# A minibinder interface on transcription factor E

A tryptophan on a loop marks one side of the binding site on the HTH TFE/IIEalpha-type domain of transcription factor E from *Cenarchaeum symbiosum*. The site also takes in a helix bearing basic and aromatic side chains. The starting design is a helical minibinder of 94 residues. All structures here are computed, and every judgment of binding rests on prediction rather than measurement.

Target sequence: YEDPFIRIAVMIGGDEYLKVARSLLKAEDATDEEIASSTGLRINMVRKVLYDLFGKSLISGVRVKDERKGWFVYRWRSRREEVE

Starting binder: HRLSEGEVARLAREALAIVRKYRPLGDLERIQREVVMLLAPYSDENIAAVLAEALRRAEPEDAGIVFGLAEWMIDDPAVRREFERVALPILLSR

A model of the two together, with the target as the first chain:
Amino acid sequence: YEDPFIRIAVMIGGDEYLKVARSLLKAEDATDEEIASSTGLRINMVRKVLYDLFGKSLISGVRVKDERKGWFVYRWRSRREEVE
Amino acid sequence: HRLSEGEVARLAREALAIVRKYRPLGDLERIQREVVMLLAPYSDENIAAVLAEALRRAEPEDAGIVFGLAEWMIDDPAVRREFERVALPILLSR
């Protein structure tokens, strides 16, 4: 894997992290639902990966409240410059 | 693969421990994150079984959050509808 962000994601958790990381680089920013749709991964696995990457400061997110559900959702993006 | 009754009960107790710990603090985001970490490996059917069991065990003050977690985590509409069918009598009995 040539991209440093991709290499680090793979080192953390393998294939599931790879799929999420690639989807996020391609989209530039995305919700968990958009990433799940693009990767074919189950939504809660996507959320687990995103929370883990966020806790490691590899991605960032803007918190947005979903009025329909009353829960917060994030628009996630990579911190590609931070990993170089 | 369907979880055993014992596994469902164990996971339900763990999910409720998270809710009980952080609901009084108003830390909904922490609850969402920790329950996702607990239940992410499981199918919607297994998540629904676990959260239905958690709802049966929940104190009245925690029941709303348990229901909300299920609505958020269950992605398959058919599974969500079946969860709602099971959950509504539990909520109304409180």
């Amino acid at each position: 894997y040539e991209d440093p962000f991709i290499r680090i994601a793979v080192m953390i958790g393998g294939d599931e992290y790879l799929k999420v990381a690639r989807s996020l680089l391609k989209a530039e920013d995305a919700t968990d639902e958009e990433i799940a749709s693009s990767t074919g991964l189950r939504i809660n696995m996507v959320r687990k990966v995103l929370y883990d990457l966020f806790g490691k400061s590899l991605i960032s997110g803007v918190r947005v409240k979903d009025e329909r559900k009353g829960w917060f959702v994030y628009r996630w993006r990579s911190r590609r410059e931070e990993v170089e | 693969h369907r979880l055993s009754e014992g596994e469902v009960a164990r996971l339900a107790r763990e999910a409720l421990a998270i809710v009980r710990k952080y609901r009084p603090l108003g830390d909904l985001e922490r609850i969402q994150r920790e329950v996702v970490m607990l239940l992410a490996p499981y199918s919607d059917e297994n998540i629904a079984a676990v959260l239905a069991e958690a709802l049966r065990r929940a104190e009245p003050e925690d029941a709303g959050i348990v229901f909300g977690l299920a609505e958020w985590m269950i992605d398959d509409p058919a599974v969500r509808r079946e969860f709602e069918r099971v959950a509504l009598p539990i909520l109304l009995s409180r």

Each variant makes its replacements in the best binder so far, the running best.

## The tryptophan loop and its neighbours

The first variant has lysine in place of Leu28, a helix 2 residue that rests against target Trp71. In this variant, the binder's predicted hold on the target is slightly stronger, and it becomes the running best. Lys28 keeps the contact, while binder Gly68 and Trp72 now also engage the tryptophan. Lysine may suit a partly exposed position, offering the ring a hydrocarbon stem and the solvent a charged tip.

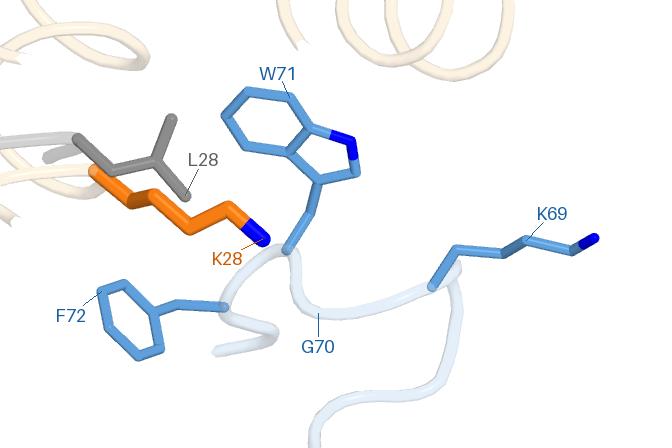
Lysine (orange) in place of Leu28 (gray), with target Lys69, Gly70, Trp71 and Phe72 in blue. Dashes in these pictures mark polar contacts in a single prediction; the text goes by what most predictions agree on, which may be fewer bonds.

Next come methionine in place of Glu29, tyrosine in place of Pro41 and valine in place of Gly68. Glu29 hydrogen-bonds to target Tyr74, and the backbones of the other two bond to target Arg42 and Trp71, respectively. What these replacements do to predicted binding is leave it about as it is, and they are not kept. Met29 meets target Tyr51 and Phe54, and Tyr41 meets target Met45 and Lys48, but binder Leu69 and Trp72 leave the tryptophan, perhaps cancelling the gains.

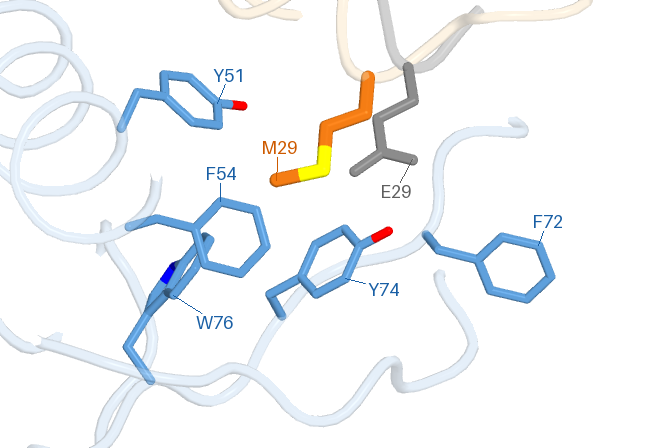
Methionine in place of Glu29, with target Tyr51, Phe54 and Tyr74.

Leucine in place of Tyr42 accompanies tyrosine in place of Trp72. The Tyr42 backbone bonds to target Arg42, while Trp72 lies against target Arg47 and Trp71. With both in place, predicted binding is stronger than for the running best, and the pair is carried forward. Leu42 retains the backbone bond, Tyr72 adds a hydrogen bond to target Arg47, and binder Gln32 gains one to target Tyr51. Tyrosine plausibly combines ring packing with a better polar fit, although neither replacement is tested alone.

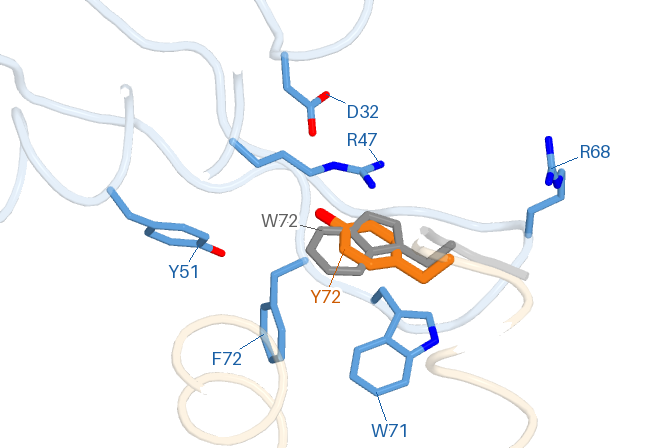
Tyrosine in place of Trp72, with target Arg47, Tyr51 and Trp71.

Leucine in place of Lys28 restores the original residue at this contact with target Trp71. In this variant, the modelled hold is weaker, so lysine stays. Leucine only grazes the loop, and binder Glu29 loses its salt bridge to target Arg63, suggesting that lysine seats this end of helix 2 better than leucine does.

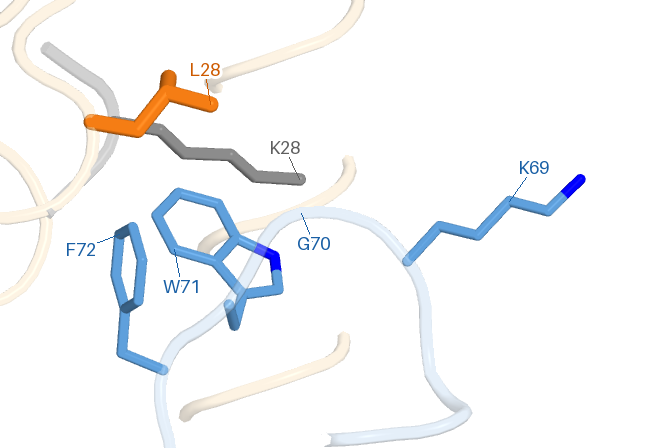
Leucine in place of Lys28, with target Gly70, Trp71 and Phe72.

## Along the target's basic helix

One variant combines glycine in place of Gln32, threonine in place of Ala40 and glutamate in place of Tyr72. Gln32 touches target Tyr51, Trp71 and Phe72; Ala40 touches target Arg42, Asn44 and Lys48; and Tyr72 spans target Arg47 and Trp71. What the combination does to predicted binding is weaken it greatly, and it is discarded. The binder can no longer be placed reliably. Removing side chains that bridge the target's helix and loop is a plausible cause, but individual effects cannot be separated.

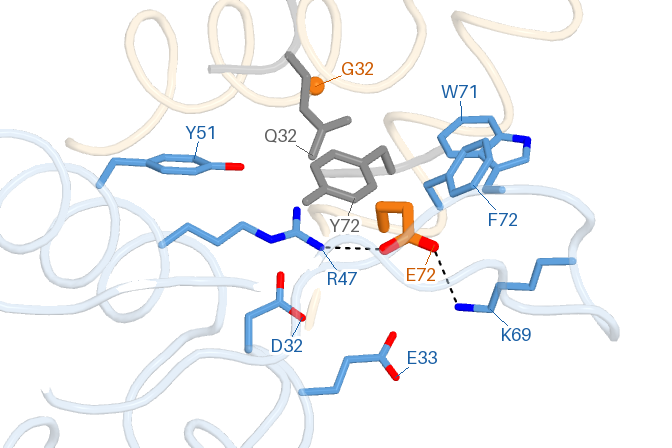
Glutamate in place of Tyr72 and glycine in place of Gln32, with target Arg47, Tyr51, Trp71 and Phe72.

Threonine in place of Met73 alters a helix 4 residue that meets target Asn44 through both side chain and backbone. With threonine in place, computed binding is weaker than for the running best, which stands. Only the backbone hydrogen bond survives, probably because threonine lacks methionine's reach.

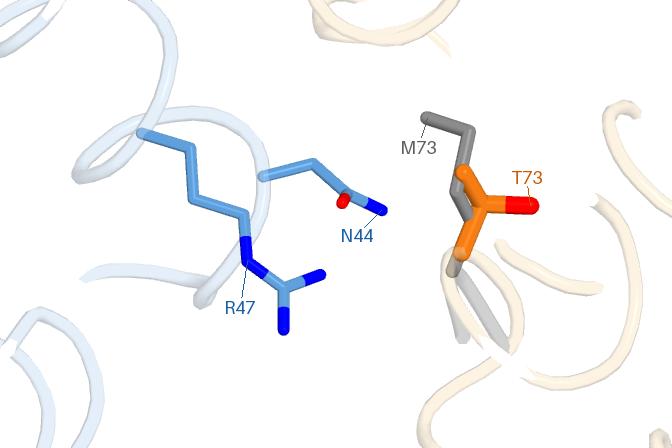
Threonine in place of Met73, with target Asn44 and Arg47.

Glutamine in place of Asp44, which only brushes target Asn44 from helix 3, is paired with arginine in place of Tyr72, the partner of target Arg47 and Trp71. In this variant, the predicted hold is far weaker, and neither is kept. Gln44 remains peripheral. Arg72 forms a salt bridge with target Asp32 but brings its positive charge close to target Arg47, and binder Glu29 and Gln32 lose touch with target Phe72. Repulsion may outweigh the new ion pair.

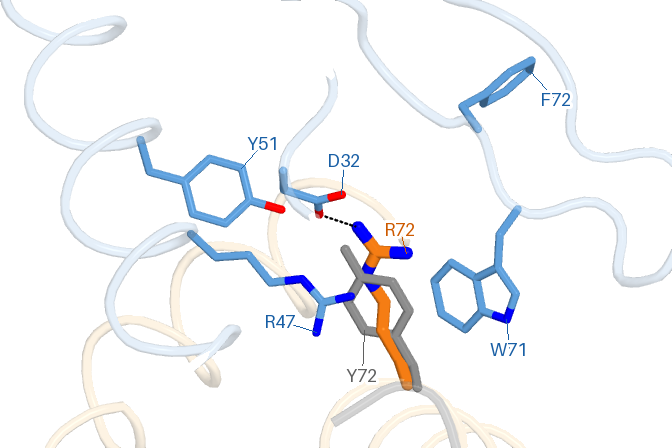
Arginine in place of Tyr72, with target Asp32, Arg47 and Trp71.

The next variant has threonine in place of Ser4, arginine in place of Glu14 and glycine in place of Ala40. Only Ala40, at the end of helix 2, has steady contacts, with target Arg42, Asn44 and Lys48. What these replacements do to predicted binding is strengthen it, and all three enter the running best. Gly40 makes a backbone-to-backbone hydrogen bond with target Met45, binder Val36 reaches target Lys48, and binder Met37 reaches target Tyr51 and Asp52. Losing the methyl group may let the helices approach more closely, though the other replacements could contribute.

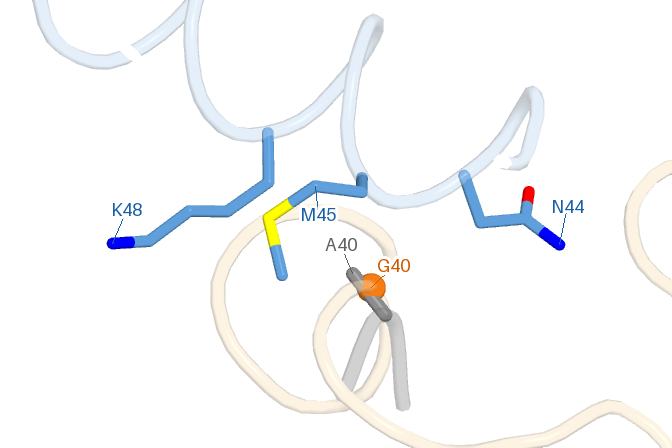
Glycine in place of Ala40, with target Asn44, Met45 and Lys48.

Histidine in place of Met37 comes with tryptophan in place of Pro41 and glutamate in place of Tyr72. Met37 lies across target Lys48, Tyr51 and Asp52, Pro41 meets target Arg42 and Lys48, and Tyr72 meets target Arg47 and Trp71. With these in place, predicted binding is far weaker than for the running best, and the set is dropped. No dependable arrangement of the complex emerges. Both variants carrying Glu72 share this fate, which suggests that the lost ring matters without proving it.

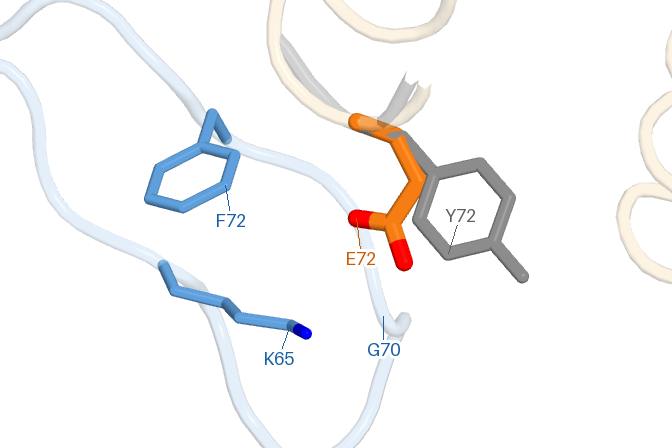
Glutamate in place of Tyr72, with the old binder laid onto the new pose and target Lys65, Gly70 and Phe72 drawn.

Glutamate in place of Gly40 adds a charged side chain where the backbone bonds to target Met45. In this variant, the modelled hold is far weaker, so glycine stays. Glu40 forms salt bridges with target Arg42 and Lys48, yet the Met45 bond disappears and binder Glu29, Gln32 and Val36 all lose packing. Close approach appears to matter more here than complementary charge.

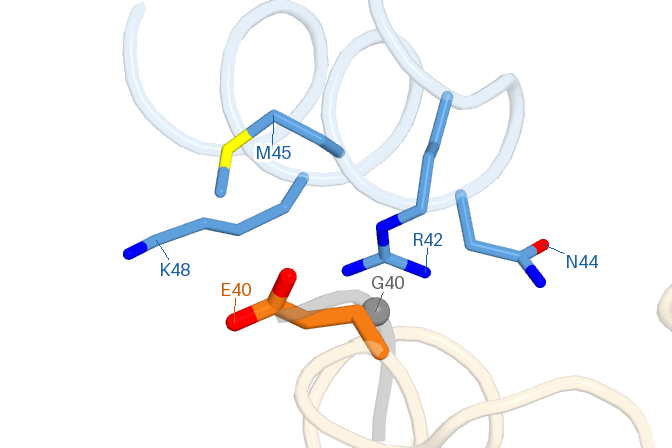
Glutamate in place of Gly40, with target Arg42, Met45 and Lys48.

Another variant has proline in place of Glu5, which has no steady target contact; leucine in place of Lys28, which lies along target Gly70, Trp71 and Phe72; and alanine in place of Gly40, the partner of target Met45. Their effect on predicted binding is to weaken it greatly, and none is kept. Pro5 stays clear of the target, Leu28 retains only target Phe72, and Ala40 trades the Met45 bond for its earlier contacts. The two reversions may unseat helix 2, and proline could also disturb helix 1.

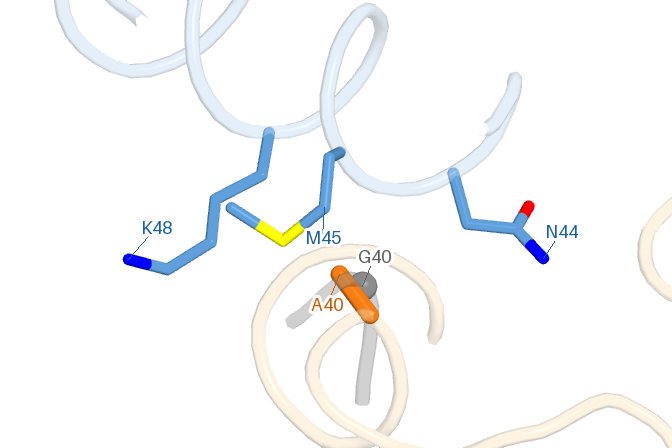
Alanine in place of Gly40, with target Asn44, Met45 and Lys48.

## The binder's second helix and its surroundings

Lysine in place of Gln32 is paired with alanine in place of Gly40. Gln32 hydrogen-bonds to target Tyr51 and the backbone of target Phe72, and Gly40 to target Met45. With both in place, computed binding is weaker than for the running best, which stands. Lys32 keeps the Phe72 bond, but the bonds from these positions to target Tyr51 and Met45 are gone, as is binder Glu29's salt bridge. Either replacement could be responsible.

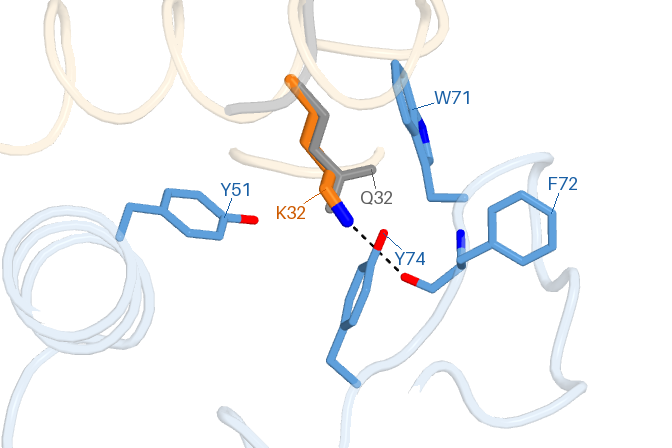
Lysine in place of Gln32, with target Tyr51, Trp71 and Phe72.

Proline in place of Lys28, beside the target's tryptophan loop, comes with glutamate in place of Pro41, a loop residue touching target Arg42 and Lys48. In this variant, the predicted hold is essentially unchanged, and the running best stays. Pro28 touches only target Phe72, while Glu41 gains packing against target Met45 and a salt bridge to target Lys48. A gain at one end of the interface may offset a loss at the other.

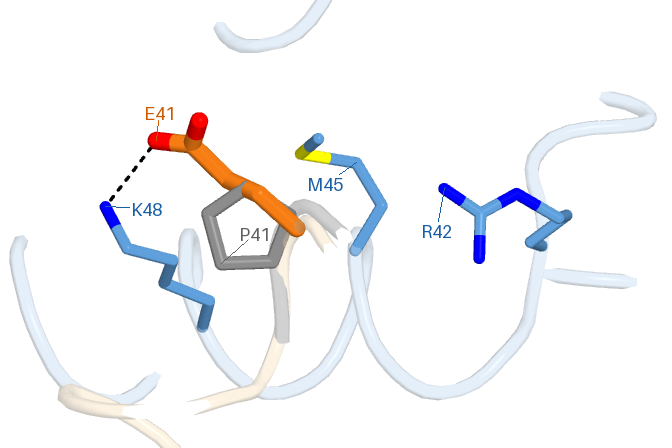
Glutamate in place of Pro41, with target Arg42, Met45 and Lys48.

Aspartate in place of Glu29 joins two helix 4 replacements, histidine in place of Asp62 and threonine in place of Ile65. Glu29 engages target Arg63, Phe72 and Tyr74, Asp62 has no steady partner, and Ile65 touches target Trp71. What the set does to predicted binding is weaken it greatly, and it is discarded. The new residues keep the same partners as the old, so the contacts do not explain the loss.

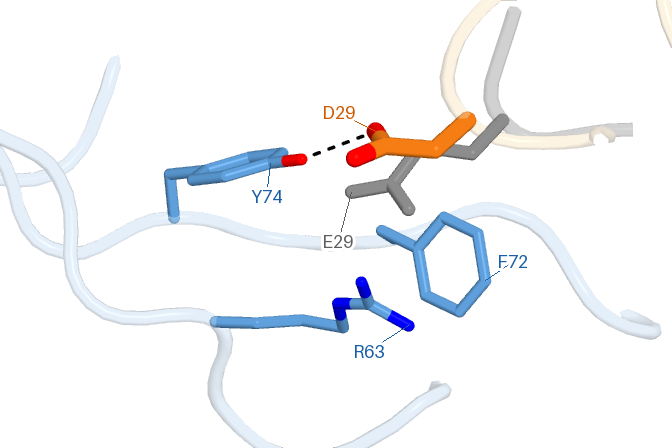
Aspartate in place of Glu29, with target Arg63, Phe72 and Tyr74.

Tryptophan in place of Arg33, which leans on target Tyr51, comes with leucine in place of Lys28 at the tryptophan loop and alanine in place of Gly40 at target Met45. With these in place, modelled binding is weaker than for the running best, and none is kept. Trp33 spreads over target Tyr51, Phe54, Tyr74 and Trp76, but Leu28 hardly reaches the loop and Ala40 lacks the Met45 bond. The reversions may account for the decline, leaving the value of Trp33 unknown.

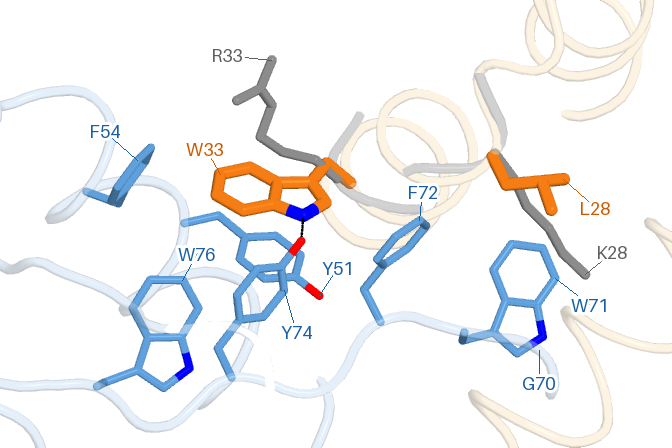
Tryptophan in place of Arg33 and leucine in place of Lys28, with target Tyr51, Phe54, Trp71, Tyr74 and Trp76.

Aspartate in place of Ala9 and alanine in place of Pro24 alter helix 1 positions without steady target contacts, while threonine in place of Ile65 alters a neighbour of target Trp71. In this variant, the predicted hold is about the same, and the running best stands. Thr65 scarcely meets the tryptophan, but binder Ile31 now rests against it and may compensate. This tolerance suggests that Thr65 alone does not explain the loss seen with Asp29 and His62.

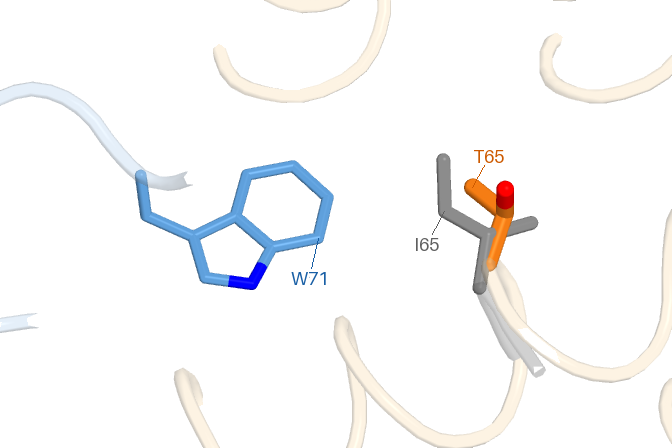
Threonine in place of Ile65, with target Trp71.

Leucine in place of Gln32 removes an amide from a residue that hydrogen-bonds to target Tyr51 and the target Phe72 backbone. What it does to predicted binding is weaken it, so glutamine stays. Leu32 touches only target Trp71. Despite its aromatic surroundings, this position seems to need hydrogen bonding as well as packing.

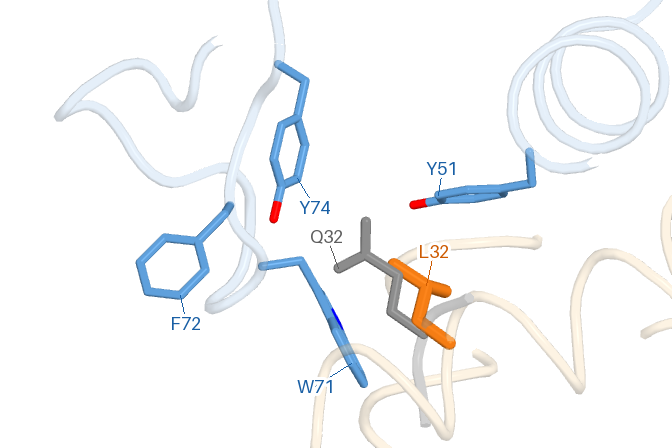
Leucine in place of Gln32, with target Tyr51, Trp71 and Phe72.

## The interface as a whole

The overall best design carries Thr4, Arg14, Lys28, Gly40, Leu42 and Tyr72. Its interface is modelled with confidence, and its predicted binding is far stronger than that of the starting design.

Final binder: HRLTEGEVARLARRALAIVRKYRPLGDKERIQREVVMLLGPLSDENIAAVLAEALRRAEPEDAGIVFGLAEYMIDDPAVRREFERVALPILLSR

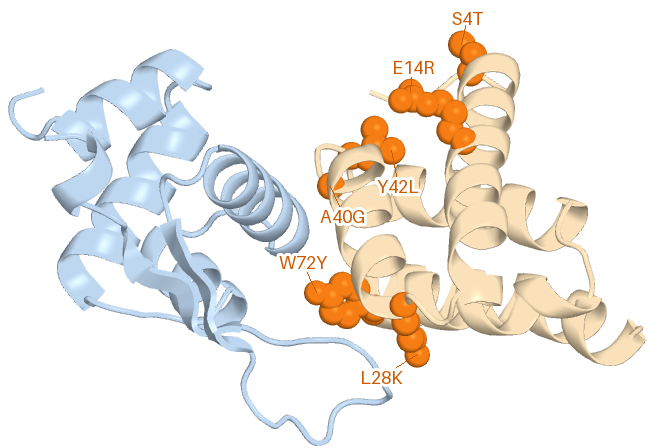
The final complex, with the target in pale blue, the binder in pale orange and side chains that differ from the start as orange spheres.

The predictions favor a binder whose second helix lies close along the target. At one end, they prefer lysine to leucine at position 28, beside target Trp71, and the best design retains Glu29 to pair with target Arg63 and Tyr74. Glutamine suits position 32, linking target Tyr51 to the loop backbone. Binder Val36 and Met37 supply nonpolar packing, and glycine at position 40 appears to leave room for the backbone bond to target Met45. On helix 4, the predictions favor an aromatic residue at position 72, tyrosine in the best design, against target Arg47 and Trp71, and methionine over threonine at position 73, against target Asn44.

They argue against a side chain at binder position 40, leucine at 28 or 32 and, less directly, either charge at 72. An added salt bridge is no assurance of stronger predicted binding when it comes at the expense of this close fit.